This site on bacterial 5-hydroxyisourate hydrolase presents a binder with mixed chemistry. Its strands carry tryptophan and leucine side chains among charged residues, and an adjoining loop exposes polar side chains and backbone groups. A binder must cover the nonpolar surface while compensating for the water it strips from the polar groups.

Target sequence: MPEISTHILDTSQGRPATGVEVTLSQWNGNRWKTLSKAVTDKNGRITDLLQGTTHGEQGLYRLQFATEKYFSALNTEALYPWVDVVFGIKDANEKYHIPLLLSGHGYTTYRGT

Starting nanobody (VHH) sequence: QLQLVETGGGLVKPGGSLRLSCVVSGFILFDYLMAWVRQAPGKELEWVSTIPGSYGFTYYEDSVRGRFTISTDNAKNTLYLQMSSLKPEDTAVYYCARVSLVSGGDYGVYGPWGQGTQVTVSS

The predicted pose of the binder on its target:
């Protein structure tokens, strides 16, 4: 059963990005279907976006990070109103940690551990 | 110039089989999501099947699942749709298309398209 987690680090402040809404969706071949929505905790983390609701499926997934509200609350100029990260799961028994390193004018994502 | 050319359509009796081919030039098929869509007379386009080239998993609309198989031959830059157990309701023009997943959208954006190949299932 796959596990999908994220961690958002605000690289301009050097600290976790708290209170960011993240939407997980799965591609059904024709459209994105929303699986869950969650908000990053005080450590900038969401531990499992699937919460046991999806059972072992390969496929395409999307994390959508609602970053505009985060930057507005900090009165920070930002280029990105949101960030979409699309990734594939080929092994449904693995854990997938997809962090976001975020600043007002850049971001980086990767598969973490 | 991007080109997608569908072939393999024809007239077939119910329960029969056809194999559609889509030869792609101008881009590497394996780098993209590819789909088959169809349009029956007087109806809207209907998504049939999708294959993301590099990931190898496949997707099917419910009415064709178990009867149709999408596949690729990357050496020939060709997309296939193997259709079996054909029914009269499968009668349509079949198109292959590239699919782009756009930021913020719930649906893929289709294009470029082929010209289509007619499939007619009739007694």

All structures and binding effects described here are computed, and none was measured. Numbering is sequential along each chain and follows no antibody scheme. Each design carries one swap and is compared with the parent, the best design up to that point.

The first design carries Tyr55Glu in CDR2, where the tyrosine rests against target Leu60, Gly88 and Lys90. Predicted affinity decreases. The variant cannot be placed reliably on the target, so its contacts are unknown. A carboxylate is probably a poor substitute for a ring on this largely nonpolar patch, even with a lysine nearby.

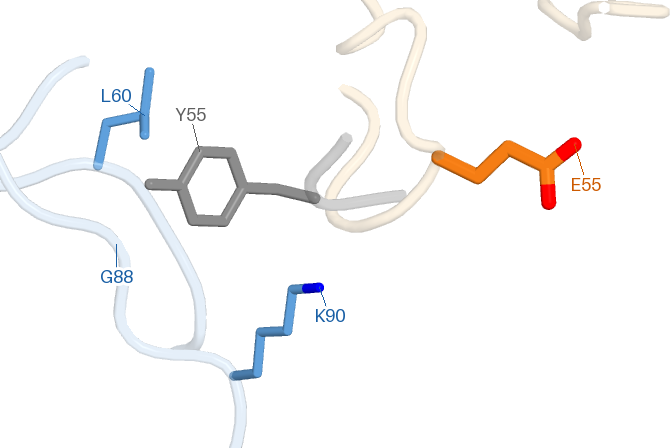
Tyr55Glu is laid onto the parent's pose near target Leu60, Gly88 and Lys90, with the old side chain gray, the new one orange and target residues blue. These views use one predicted model apiece and draw its polar contacts as dashes; the description keeps to bonds found in a majority of the models.

Gly105Ser alters a CDR3 glycine whose backbone hydrogen bonds to target Arg62. The design is predicted to bind more tightly and becomes the parent. Serine keeps that bond, while binder Ser54 loses its bond to target Lys90 and binder Leu101 leaves target Trp32. These contacts do not explain the gain, although replacing glycine may make the loop less flexible.

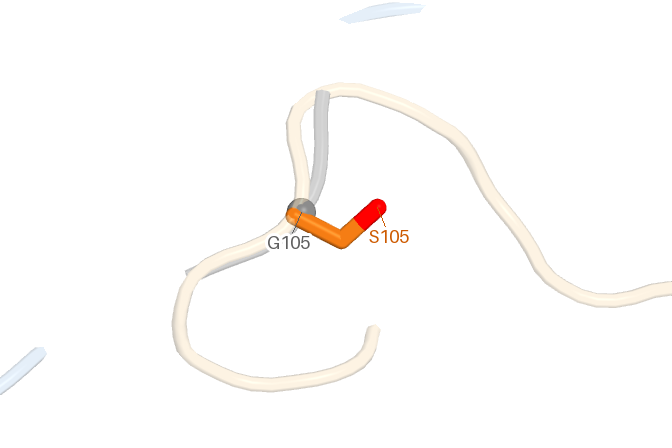
Gly105Ser is shown with no target residue close enough to be drawn.

Further along CDR3, Tyr110Ile replaces a hydrogen-bond partner of target Asn30. Predicted binding is far weaker, and no dependable model of the complex emerges. Isoleucine has neither the hydroxyl nor the reach of tyrosine, and the loss of the ring may also disturb the shape of CDR3.

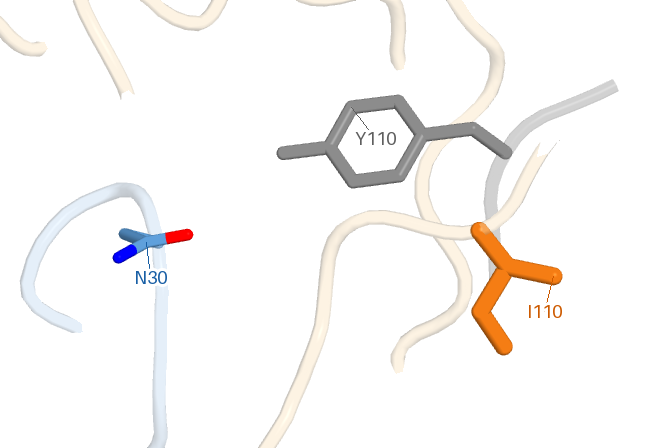
Tyr110Ile is shown beside target Asn30.

Gly104Phe adds an aromatic side chain where the binder's backbone hydrogen bonds to target Asp84. The swap is expected to reduce affinity. Phenylalanine lies against target Trp82, but the backbone bond disappears, which suggests that the new packing does not repay the loss.

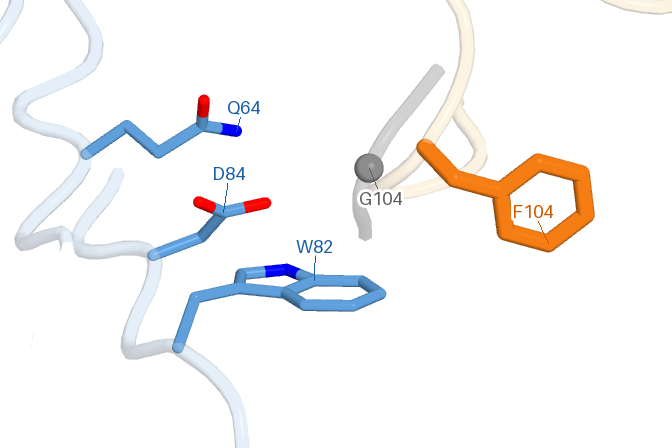
Gly104Phe is shown with target Gln64, Trp82 and Asp84.

In Leu101Glu, the residue replaced is a CDR3 leucine that contacts target Trp27. This design is predicted to bind more weakly. Glutamate finds no stable partner, and binder Ser103 loses its hydrogen bonds to target Trp82 and Asp84. Binder Val102 now touches target Trp27, and both it and binder Ser105 bond through their backbones to target Trp32. The loop appears to rearrange around a charge unsuited to an aromatic surface.

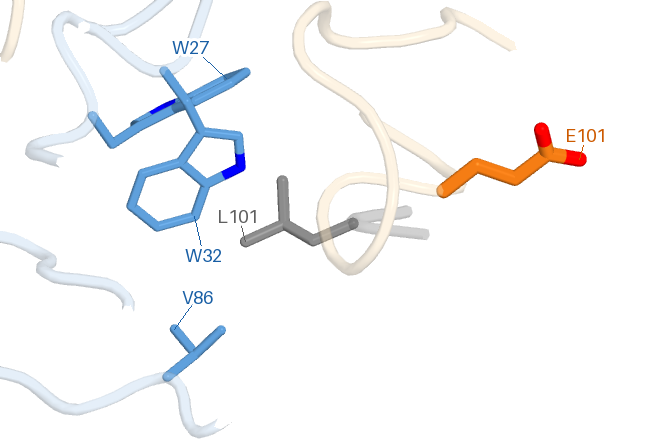
Leu101Glu is shown with target Trp27, Trp32 and Val86.

Tyr59Leu changes a CDR2 residue that lies along target Trp27, Asn28 and Gly29 and hydrogen bonds to the backbone of target Leu60. Predicted affinity decreases sharply, and the binding geometry becomes uncertain. Leucine remains hydrophobic but offers neither a flat ring nor a hydroxyl, so it probably sacrifices packing and polar anchoring together.

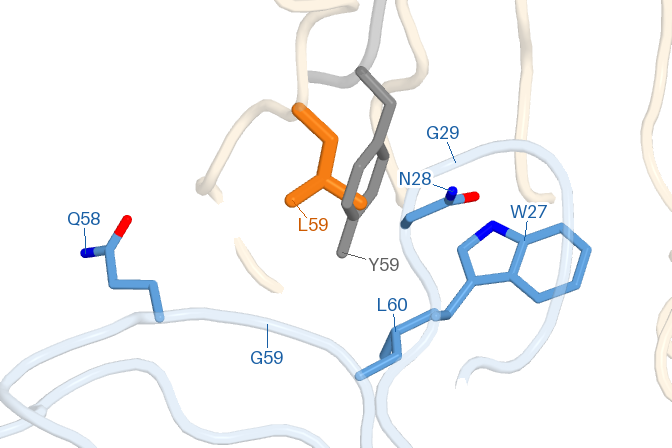
Tyr59Leu is shown with target Trp27, Asn28, Gly29, Gln58, Gly59 and Leu60.

Ser105Tyr returns to the position whose backbone bonds to target Arg62. Predicted binding is essentially unchanged, and the parent keeps serine. Tyrosine preserves the bond, and binder Leu101 regains contact with target Trp32. The similar results for such different side chains suggest that this position acts mainly through its backbone.

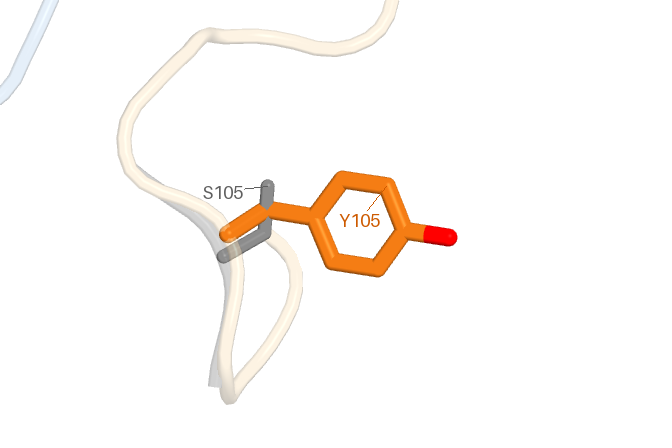
Ser105Tyr is shown with no target residue near enough to appear.

Gly108Lys places a long, cationic side chain at a CDR3 position that only grazes target Trp27 and Asn30. Predicted binding is weaker. Lysine lies against both residues and hydrogen bonds to the side chain and backbone of Asn30. Binder Leu101 and Asp106 gain contact with target Trp32, while binder Tyr107 leaves target Arg31. The added contacts do not account for the result, but a positive charge near Arg31 may be costly.

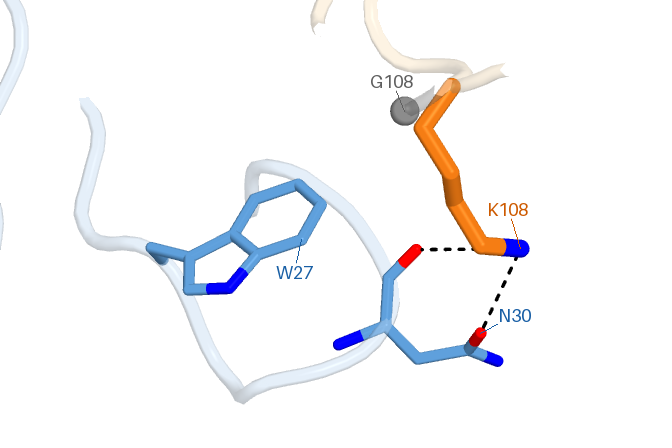
Gly108Lys is shown beside target Trp27 and Asn30.

Gly104Ala adds just a methyl group to the glycine that bonds to target Asp84. Predicted affinity decreases. Alanine only brushes target Trp82, the backbone bond is lost, and binder Ser103 no longer bonds to that tryptophan. Because alanine and phenylalanine both break the backbone bond, the loop probably needs a conformation or close approach that glycine permits.

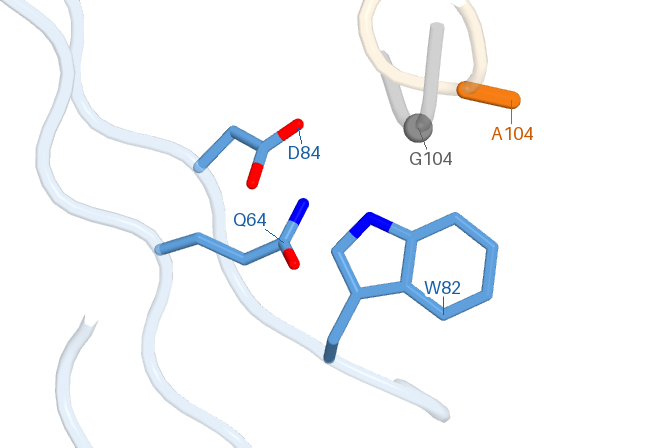
Gly104Ala is shown with target Gln64, Trp82 and Asp84.

The neighboring swap Ser103Tyr replaces a serine that hydrogen bonds to target Trp82 and Asp84. The design is predicted to bind more weakly. Tyrosine leans on Asp84 but forms neither bond, presumably because its hydroxyl sits too far from the backbone to serve the same partners.

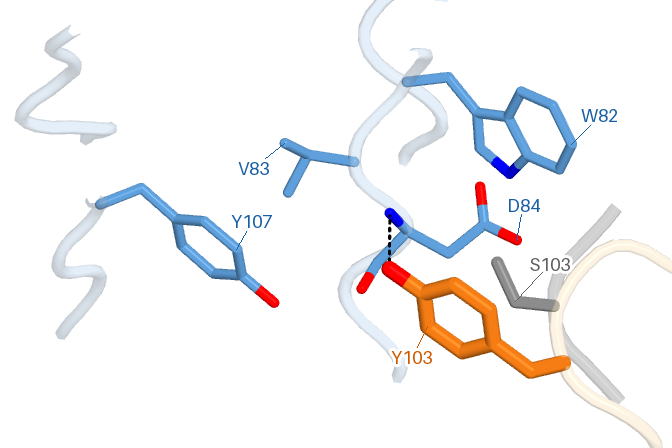
Ser103Tyr is shown with Trp82, Val83, Asp84 and Tyr107, all of the target.

Tyr107Asp changes a CDR3 tyrosine that rests against target Arg31. Predicted affinity increases, and the swap joins Gly105Ser in the parent. Aspartate forms a salt bridge with Arg31. Binder Asp106 also pairs with that arginine and contacts target Trp32, while binder Gly108 gains a backbone-to-backbone hydrogen bond with target Asn30. Charge complementarity likely helps settle this stretch of CDR3 against the target loop.

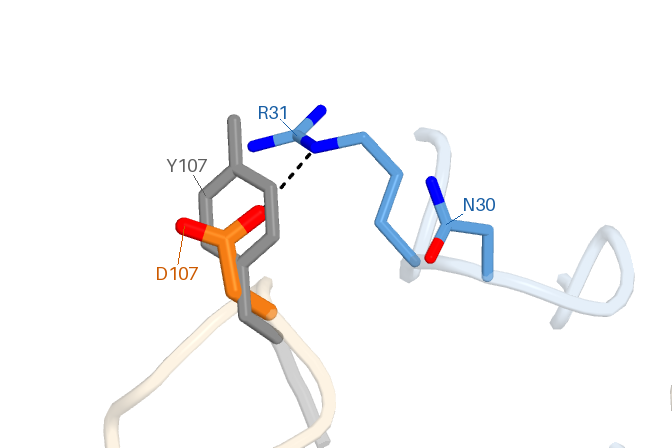
Tyr107Asp is shown beside target Asn30 and Arg31.

In CDR2, Thr50Tyr replaces a threonine that touches target Gly29 and hydrogen bonds to its backbone. The swap is expected to reduce affinity greatly, and the variant has no reliable modelled position on the target. The large ring probably cannot fit where the target loop approaches the nanobody so closely.

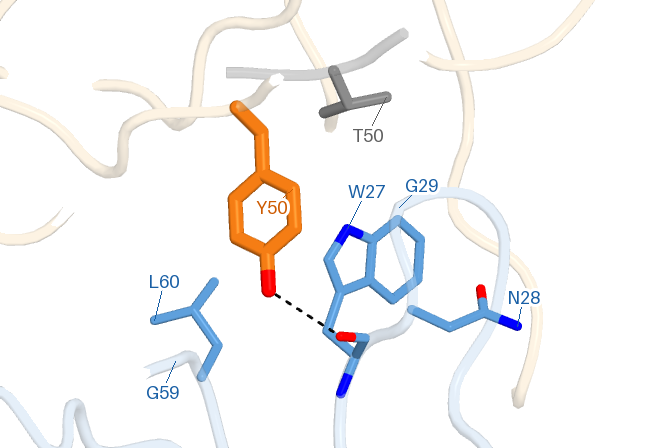
Thr50Tyr is shown with target Trp27, Asn28, Gly29, Gly59 and Leu60.

Leu33Val shortens a CDR1 side chain in contact with target Trp27. Predicted binding is weaker than the parent's. Valine makes no persistent contact with the target, and the backbone bond between binder Gly108 and target Asn30 is lost. The extra length of leucine seems necessary to reach the tryptophan.

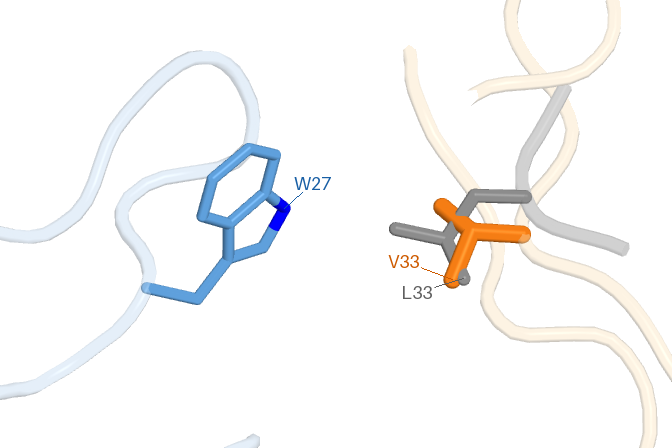
Leu33Val is shown beside target Trp27.

Thr50Asn puts an amide in place of the threonine that contacts and bonds to target Gly29. Predicted affinity stays about the same, and threonine is retained. Asparagine keeps those interactions and adds a hydrogen bond to target Trp27, while binder Leu101 gains contact with target Trp32. However, binder Trp47 loses its bond to target Gly29, and binder Gly108 and Tyr110 lose theirs to target Asn30. A compact polar residue appears to fit, with gains and losses roughly cancelling.

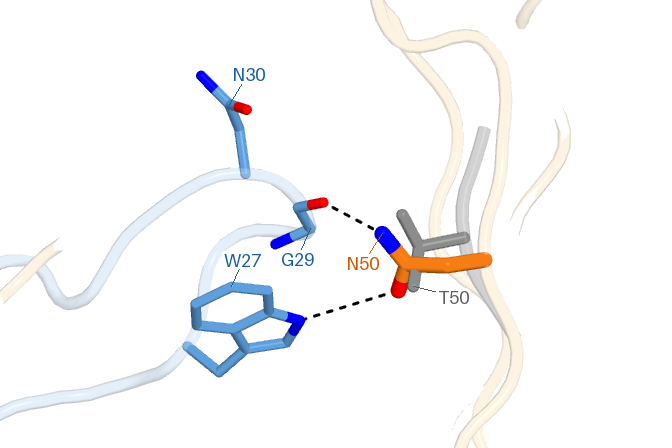
Thr50Asn is shown with target Trp27, Gly29 and Asn30.

Tyr55Arg introduces a positive charge where the ring covers target Leu60, Gly88 and Lys90. The design is predicted to bind more weakly. Arginine only skims Gly88, binder Pro52 leaves target Leu60, and binder Asp106 no longer lies against target Trp32. With either charge disfavored here, the likely common cause is the loss of aromatic packing.

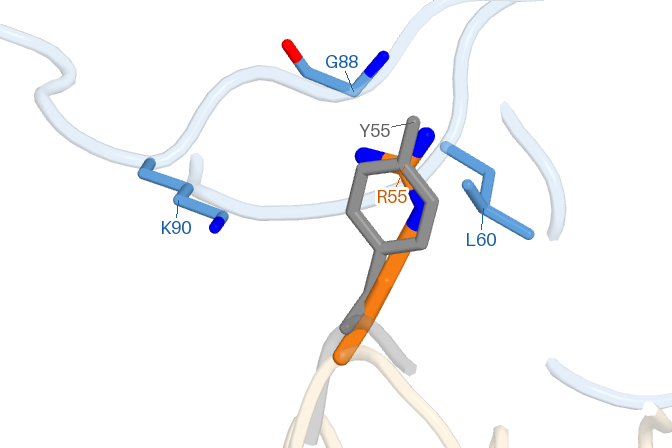
Tyr55Arg is shown with target Leu60, Gly88 and Lys90.

Pro52Val exchanges a CDR2 proline that sits against target Leu60. Predicted binding is stronger, and the design becomes the parent. Valine contacts the same leucine, so the contacts alone do not explain the gain. Its branched side chain may fit better, or removing proline may let the backbone relax.

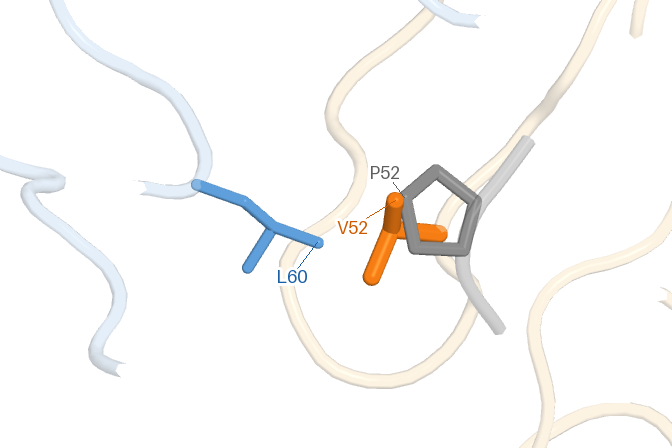
Pro52Val is shown beside target Leu60.

The best design overall is Pro52Val/Gly105Ser/Tyr107Asp. It is predicted to bind far more tightly than the starting nanobody, although confidence in its modelled interface is moderate.

Final sequence: QLQLVETGGGLVKPGGSLRLSCVVSGFILFDYLMAWVRQAPGKELEWVSTIVGSYGFTYYEDSVRGRFTISTDNAKNTLYLQMSSLKPEDTAVYYCARVSLVSGSDDGVYGPWGQGTQVTVSS

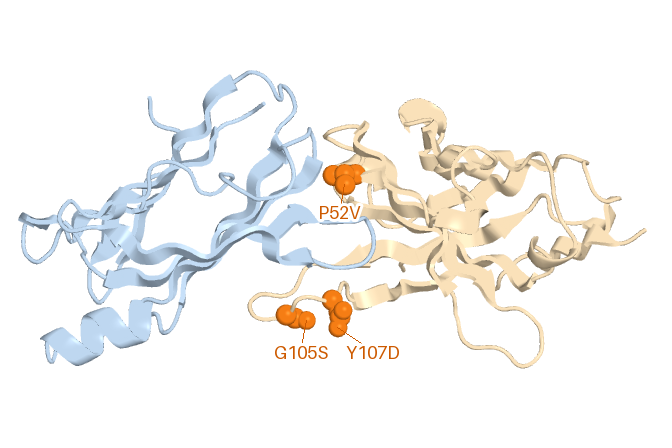
The final complex is shown with the target pale blue, the binder pale orange and the side chains that differ from the start as orange spheres.

The predictions favor a binder that covers the target's nonpolar surface with aromatic and aliphatic side chains. Binder Tyr59, Leu33 and Leu101 meet target Trp27, while binder Tyr55, Val52 and the unvaried Phe57 cover target Leu60. At target Gly29 and Asn30, where framework Trp47 also sits, they favor a compact polar residue at binder position 50 and tyrosines at 59 and 110. Swaps at these three positions produce the largest predicted losses.

In CDR3, the predictions favor aspartates at 106 and 107 facing target Arg62 and Arg31, respectively, although only 107 is varied. They also favor Ser103 and Gly104 beside target Trp82 and Asp84, and serine or tyrosine over glycine at binder position 105. The binder changes they argue against are a charge at 55, an acid at 101, lysine at 108, a shorter side chain at 33, aliphatic replacements at 59 or 110, a bulky ring at 50 or 103, and even a small side chain at 104.